The target was a DUF3785 family protein from Clostridium.

Target sequence: MKSFKFKHNDEEFILSEDNLSYMEADEIEGFNIEKVLEILAEAKEKVQFDYEYYADNCEECSNSETVDKKYYRFLEYHFYMFIKEGKYIMSNISNDFENTTYSRLEKNRSIDESYIVSIIVCESCRSFTIEIEQCDM

Starting minibinder sequence: NEEFAEAFMDAALKLMESIRASLKSEESKEQMDKYIERYEVIRNSGLSDEEKVSAIARLLGKASMQFLHN

Here is the predicted structure of the unmutated complex.
């Protein structure tokens, strides 16, 4: 089973299919939990999770850290993924992207859609979600 | 310091509002409103100025990724 490890404030976190709570995929061919873990593993030290704040508590444990009883703290990392004809092509953090740009890929018609992929981790129960949001093009 | 943090956060909000004004679809405007709501929560929180600036910078970065592609 594939996994990805990172540390934040001296605590180790492990992402794998076992603790995946929910994943948006929007019928994108080749985009699944295994692909996400591969992308993260290739990017390694580029992957830096940091705090993000949301209005809703963790759906799994309802025990996320809160400030002022108004919002809930999570760890998040996000990146672009690029799509052509419903198929995953690459991410901006993949080695394949190092010598190109979004503009070149679009101009060359190598891609026709882009998404932000967000990996959102509950600090308390260590479950995570993967959300995607289509970028304006 | 406090003066820098306030100036940065004010500028970030102005940029977020400028992005929103440029969006055409109601769906995009609604998504941008969610970013602005998160901005307000962070700005008005008990977090330190350093934490607020860092979180707002990341939030603005994410919004810019989503909407400034074209």
């Amino acid at each position: 089973m594939k996994s990805f490890k990172f540390k934040h404030n001296d605590e180790e976190f492990i992402l794998s299919e076992d603790n995946l709570s929910y994943m948006e995929a929007d019928e994108i061919e080749g985009f699944n939990i295994e692909k996400v873990l591969e992308i993260l593993a290739e990017a390694k030290e580029k992957v830096q999770f940091d705090y993000e704040y949301y209005a809703d508590n963790c759906e799994e444990c309802s025990n996320s850290e809160t400030v002022d009883k108004k919002y809930y703290r999570f760890l998040e990392y996000h990146f672009y993924m690029f799509i052509k004809e419903g198929k995953y092509i690459m991410s901006n953090i993949s080695n394949d992207f190092e010598n190109t740009t979004y503009s070149r890929l679009e101009k060359n018609r190598s891609i026709d859609e882009s998404y932000i992929v967000s990996i959102i981790v509950c600090e308390s129960c260590r479950s995570f979600t993967i959300e995607i949001e289509q970028c304006d093009m | 310091n406090e003066e820098f943090a306030e100036a940065f956060m004010d500028a970030a909000l102005k940029l977020m509002e400028s992005i929103r004004a440029s969006l055409k679809s109601e769906e995009s405007k609604e998504q941008m409103d969610k970013y602005i709501e998160r901005y307000e929560v962070i700005r008005n929180s008990g977090l330190s100025d350093e934490e607020k600036v860092s979180a707002i910078a990341r939030l603005l970065g994410k919004a810019s990724m989503q909407f400034l592609h074209n």

Every structure and every change in binding described here was predicted, not measured.

The first mutant changed binder Gln31 to Arg and Gln66 to His, and it ranked far higher than the starting design. Both glutamines had rested against target Glu133. Arg31, on helix 2, now formed a salt bridge with that glutamate, while His66, on helix 3, hydrogen-bonded to it and stayed against target Ile116. Binder Tyr35 and Lys62 engaged Glu133 as well. Surrounding the carboxylate with donors and positive charge probably helped, though neither substitution could be credited alone. This became the current lead.

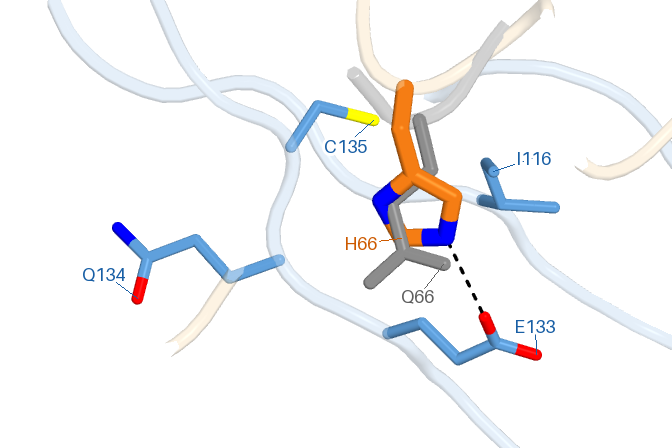
Gln66 to His, with the old side chain in gray, the new one in orange, and target Ile116, Glu133, Gln134 and Cys135 in blue. The close-ups each come from a single predicted structure, whose polar contacts are dashed; a bond that most other predictions lack is treated as absent in the text.

Asn1 to Gln with Val41 to Ala ranked lower than the current lead. Position 1 had no lasting contact either way. On helix 2, Val41 had leaned against target Tyr71, whereas alanine offered only a backbone hydrogen bond, so the loss may have reflected less nonpolar surface against the ring.

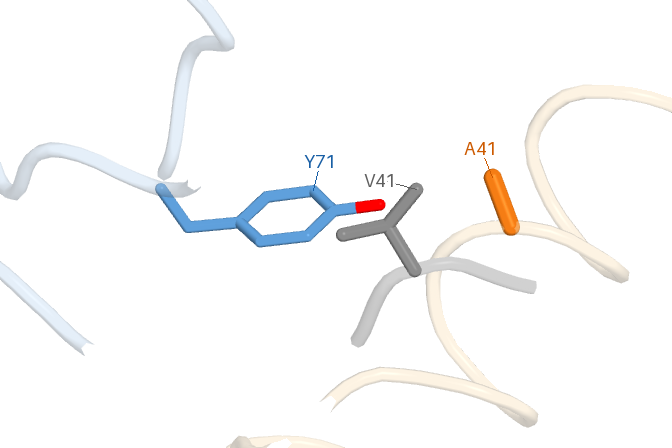
Val41 to Ala beside target Tyr71.

Glu51 to Met with His69 to Asn was predicted to be strongly deleterious. Binder Glu51, on helix 3, had no steady partner, but His69, in the C-terminal loop, had nestled against target Tyr80 and Tyr102 and hydrogen-bonded to Ser114. Losing that ring was the likelier cause, although the mutant could not be placed reliably on the target.

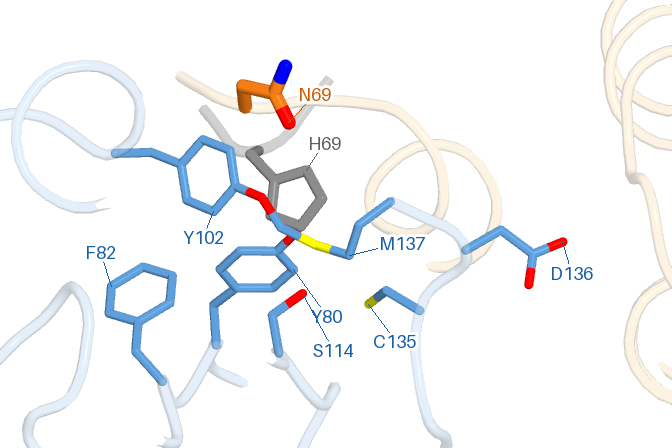
His69 to Asn among target Tyr80, Phe82, Tyr102 and Ser114.

Arg38 to Glu together with Arg58 to Lys ranked far worse. Arg38, on helix 2, had paired with target Glu52, and Arg58, on helix 3, with target Asp50; both also hydrogen-bonded to that strand's backbone. No trustworthy binding geometry emerged for the mutant. A glutamate facing this acidic strand would plausibly be repelled, but its effect could not be separated from the lysine's.

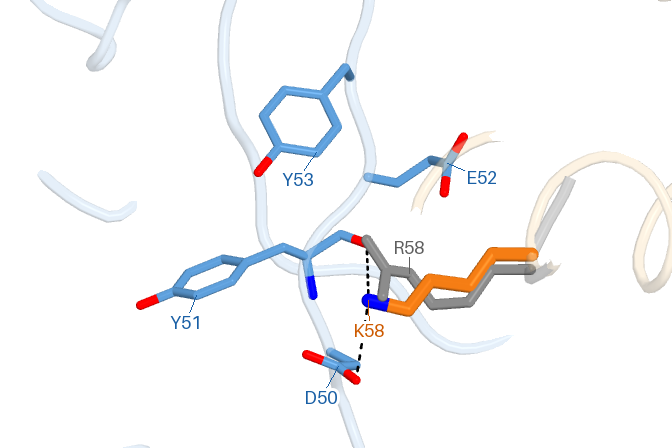
Arg58 to Lys near target Asp50, Tyr51, Glu52 and Tyr53.

On its own, Ser45 to Ala was computed to be unfavorable. The serine, in the loop between helices 2 and 3, had only grazed target Val67 and Asp68, and the alanine settled against target Tyr71. Elsewhere, binder Lys62 lost its salt bridge to target Glu133 while other contacts formed, leaving no clear explanation.

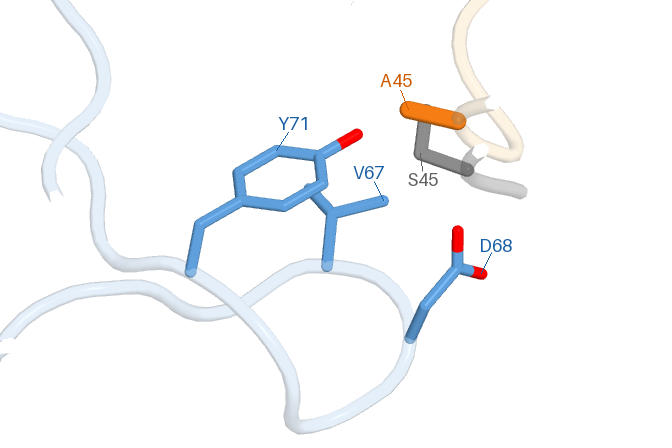
Ser45 to Ala with target Val67, Asp68 and Tyr71.

Ser22 to Ala combined with Ser28 to Lys ranked higher. Ser28, on helix 2, had scarcely reached target Asp136. The longer lysine lay against it, formed a salt bridge and hydrogen-bonded to the backbone of target Cys135, and binder Lys24 also settled against Asp136. Ala22, on helix 1, merely brushed that aspartate. The new charge pair was a plausible reason, though it was not tested alone. Both substitutions entered the current lead.

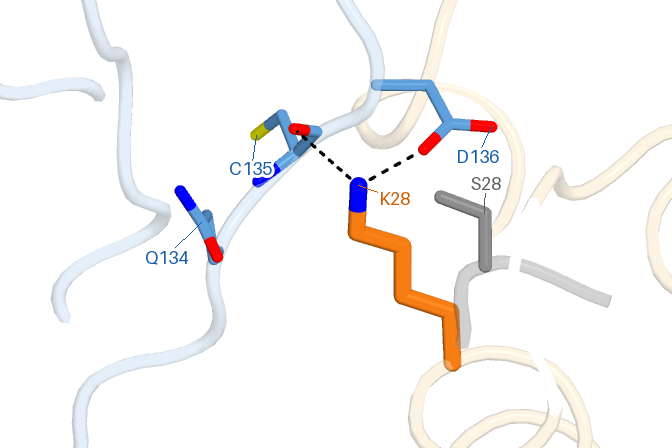
Ser28 to Lys alongside target Gln134, Cys135 and Asp136.

Returning Ala22 to Ser while changing Ala63 to Val gave a mutant that ranked far lower. Neither new residue held a target contact, yet binder Lys24 let go of target Asp136, and Lys28 of the Cys135 backbone. The effect looked indirect, perhaps a shift in how the helices fitted together.

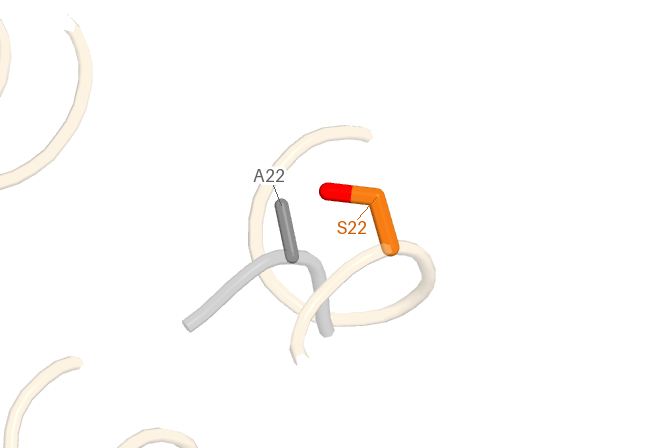
Ala22 to Ser, with no target residue close enough to draw.

Lys62 to Arg was computed to be highly unfavorable. From helix 3, the lysine had bridged target Glu76 and Glu133, lain against His78 and hydrogen-bonded to Ser118. The mutant gave no dependable model of the complex. Since the charge was preserved, the site may have been too tightly arranged for a broad guanidinium group.

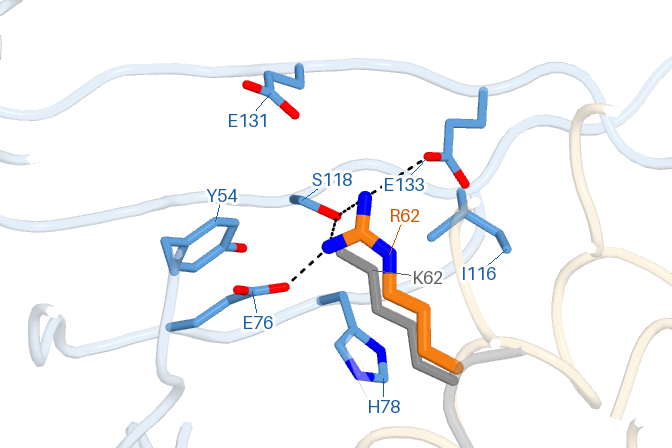
Lys62 to Arg amid target Glu76, His78, Ser118 and Glu133.

Lys24 to Asn with Ser45 to Tyr was predicted to be roughly neutral, and the current lead was kept. In the loop after helix 1, Asn24 preserved the backbone hydrogen bond to target Asp136 and bonded to it through its side chain too. Tyr45 lay against target Lys70, with a backbone hydrogen bond to Tyr71. These gains may have offset losses such as the salt bridge from binder Arg58 to target Asp50.

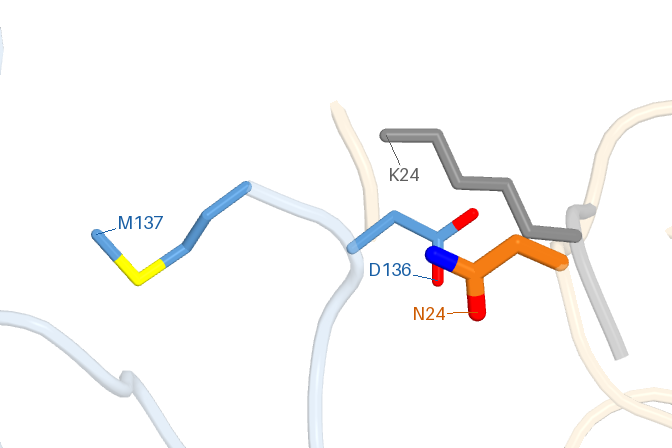
Lys24 to Asn next to target Asp136 and Met137.

With Arg31 changed to His, the design ranked far worse. The arginine had paired with target Glu24, hydrogen-bonded to the Ile132 backbone and lain along Glu133. Histidine, shorter and mostly uncharged, maintained none of this, and binder Lys24 and Lys28 also lost contacts with the target's C-terminal tail.

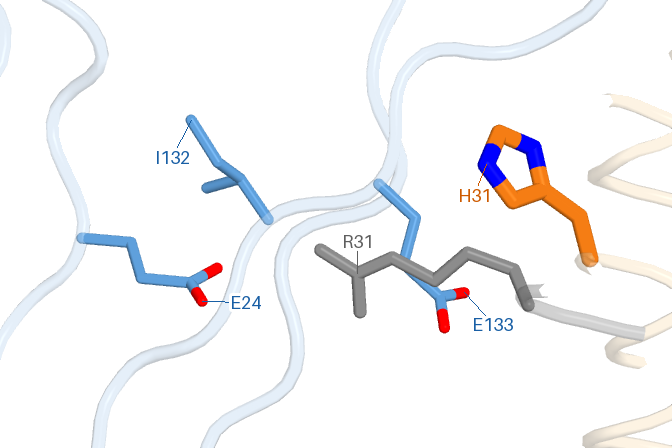
Arg31 to His with target Glu24, Ile132 and Glu133.

His69 to Asn, this time alone, ranked far lower. Asparagine still touched target Tyr102 but gave up Tyr80 and the hydrogen bond to Ser114. A small amide apparently could not replace a ring that fitted against both tyrosines while reaching the serine.

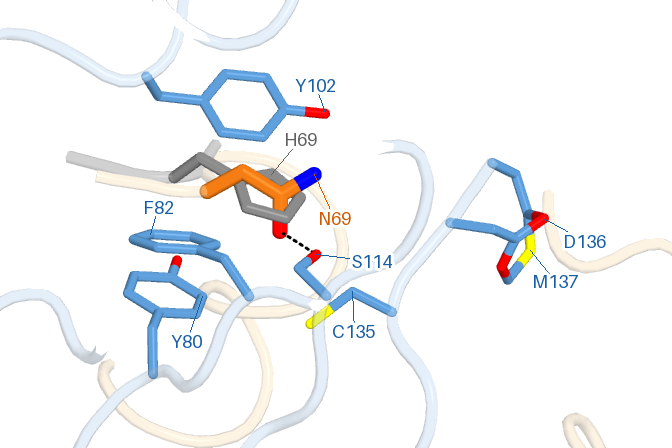
His69 to Asn, shown with target Tyr80, Phe82, Tyr102 and Ser114.

Trimming Tyr35 to Ala was predicted to be severely deleterious. This helix 2 tyrosine had covered target Glu133 and hydrogen-bonded to it, whereas alanine made no steady contact. Binder Lys62 also lost its salt bridge to Glu133, suggesting that the tyrosine helped organize the network around that carboxylate.

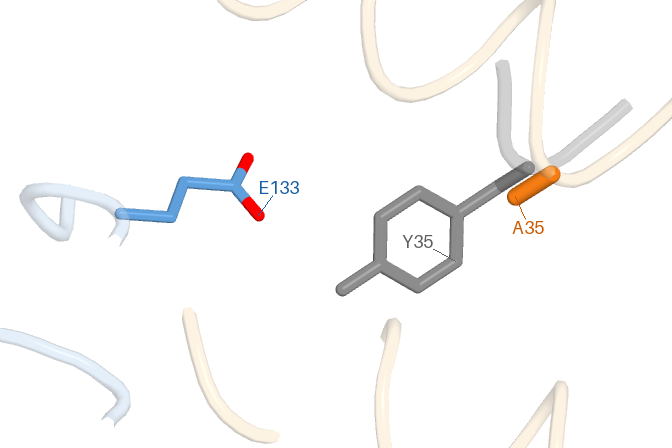
Tyr35 to Ala opposite target Glu133.

The pairing of Arg58 to Asn with His69 to Tyr ranked far worse. Asn58 hydrogen-bonded to target Asp50 and the Tyr51 backbone but could not keep the salt bridges to Asp50 and Glu52. Tyr69 retained most of the histidine's contacts, though not the backbone hydrogen bond to target Tyr80. The lost charge, the bulkier ring or both could have been responsible.

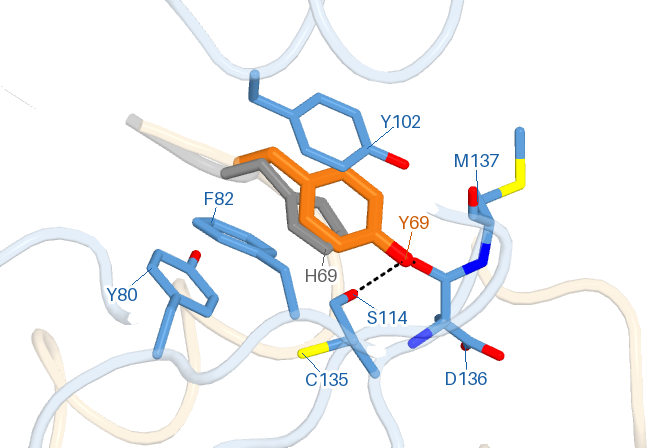
His69 to Tyr among target Tyr80, Tyr102, Ser114 and Cys135.

Arg31 to Asn was computed to be strongly unfavorable. Like histidine, asparagine found no stable partner, and the same contacts with the target's tail disappeared. Together these mutants suggested that position 31 needed length and positive charge to reach the target's glutamates.

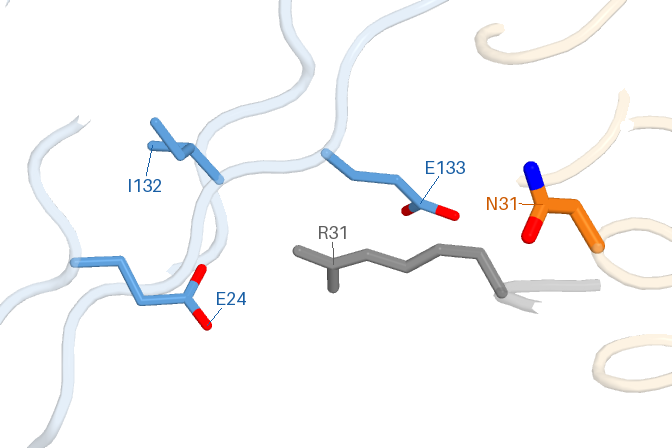
Arg31 to Asn with target Glu24, Ile132 and Glu133.

Gly46 to Asp was predicted to be beneficial. In the current lead this loop glycine had no persistent contact, while aspartate hydrogen-bonded to target Tyr71. A carboxylate is a good acceptor for a tyrosine hydroxyl, so that bond probably accounted for the gain. Asp46 was carried forward.

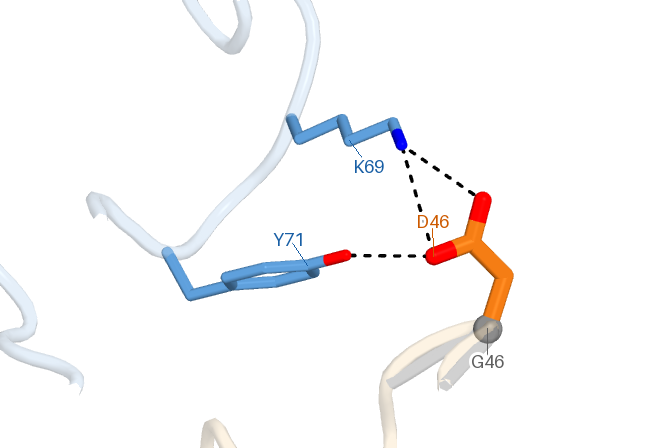
Gly46 to Asp near target Lys69 and Tyr71.

Arg38 to Pro with Leu68 to Phe ranked far lower than the updated lead. Proline touched target Tyr71 but abandoned the arginine's salt bridge to Glu52 and its hydrogen bonds to Tyr54 and the Tyr53 backbone; it may also have distorted helix 2. On helix 3, Phe68 lost the leucine's faint contact with target Tyr80. The proline was the stronger suspect, though it was not isolated.

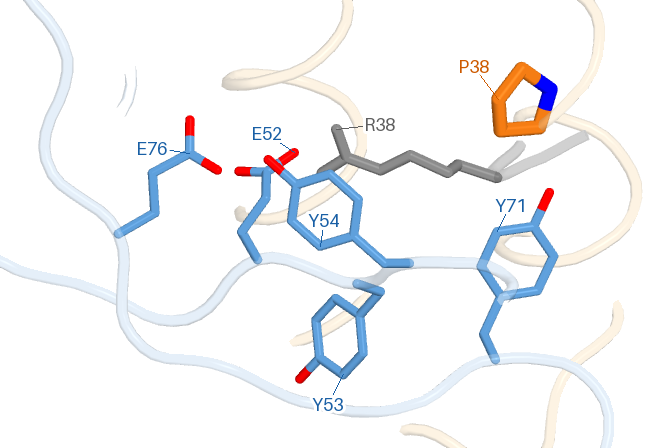
Arg38 to Pro with target Glu52, Tyr53, Tyr54, Tyr71 and Glu76.

Changing Arg31 to Val and Lys62 to Ser was computed to be very unfavorable. Valine still touched target Glu133, but the salt bridges Arg31 had by then made with target Glu24 and Glu131 were gone. Serine hydrogen-bonded to target His78 instead of bridging Glu76 and Glu133. Both substitutions withdrew positive charge from an acidic surface, which likely explained the drop.

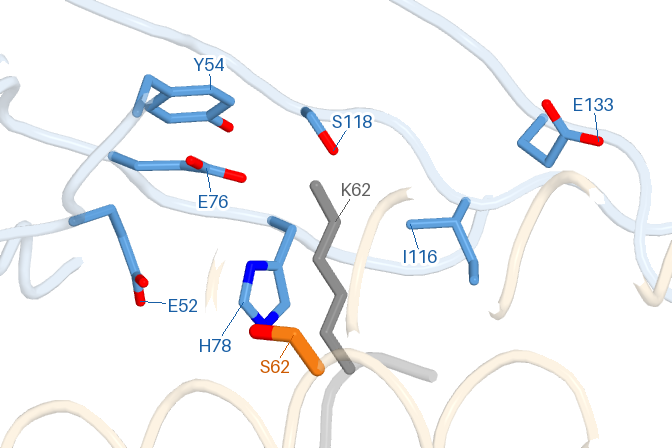
Lys62 to Ser amid target Glu76, His78, Ser118 and Glu133.

Tyr39 to Val with Ala63 to His ranked worse. Position 39, on helix 2, had no steady target contact before or after. His63, on helix 3, reached target Ile116, but binder Lys24 lost its hold on target Asp136 and Met137, which may have outweighed the new contact.

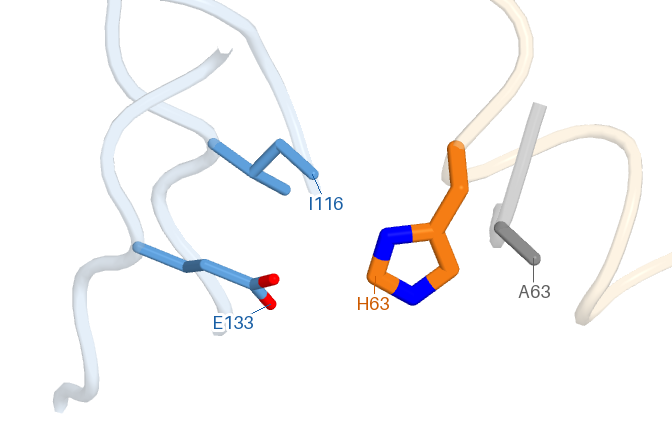
Ala63 to His beside target Ile116 and Glu133.

The best design overall carried Ser22 to Ala, Ser28 to Lys, Gln31 to Arg, Gly46 to Asp and Gln66 to His. It ranked far higher than the start, and its interface was predicted with confidence.

Final sequence: NEEFAEAFMDAALKLMESIRAALKSEEKKERMDKYIERYEVIRNSDLSDEEKVSAIARLLGKASMHFLHN

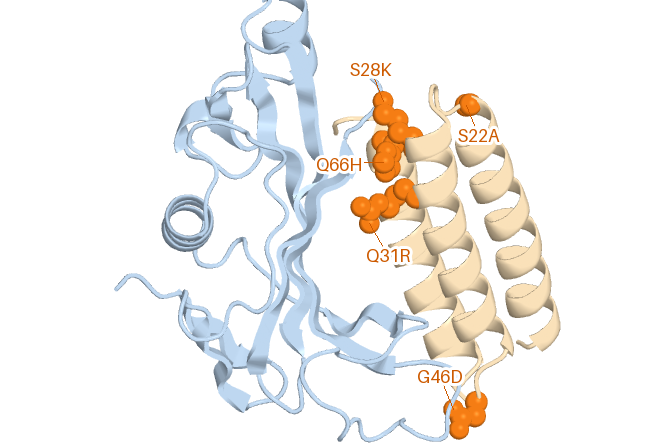
The whole final complex, with the target in pale blue, the binder in pale orange and the side chains that differ from the start as orange spheres.

The predictions favored a binder that met this target's acidic surface with long, positively charged side chains: Arg31 for target Glu24 and Glu131, Arg38 and Arg58 around target Asp50 and Glu52, Lys28 for target Asp136, and lysine specifically at 62, between target Glu76 and Glu133. Binder Tyr35 and His66 completed the hydrogen bonding around Glu133. Single substitutions gave direct support for Arg31, Tyr35 and Lys62; the others were changed only in pairs.

At the target's tyrosines, the models favored binder His69 against Tyr80 and Tyr102, and an acceptor such as Asp46 for Tyr71. Nonpolar binder residues filled in around them, with Val41 on Tyr71 and the untested Ile42 and Leu47 on Tyr53 and Met65 on Tyr80. The predictions argued against shortening or neutralizing the basic residues on the helices, placing an acid or a proline at 38, and removing the rings at 35 or 69. More tentatively, they disfavored enlarging Ala63 or loosening the binder's hold on the target's tail around Asp136.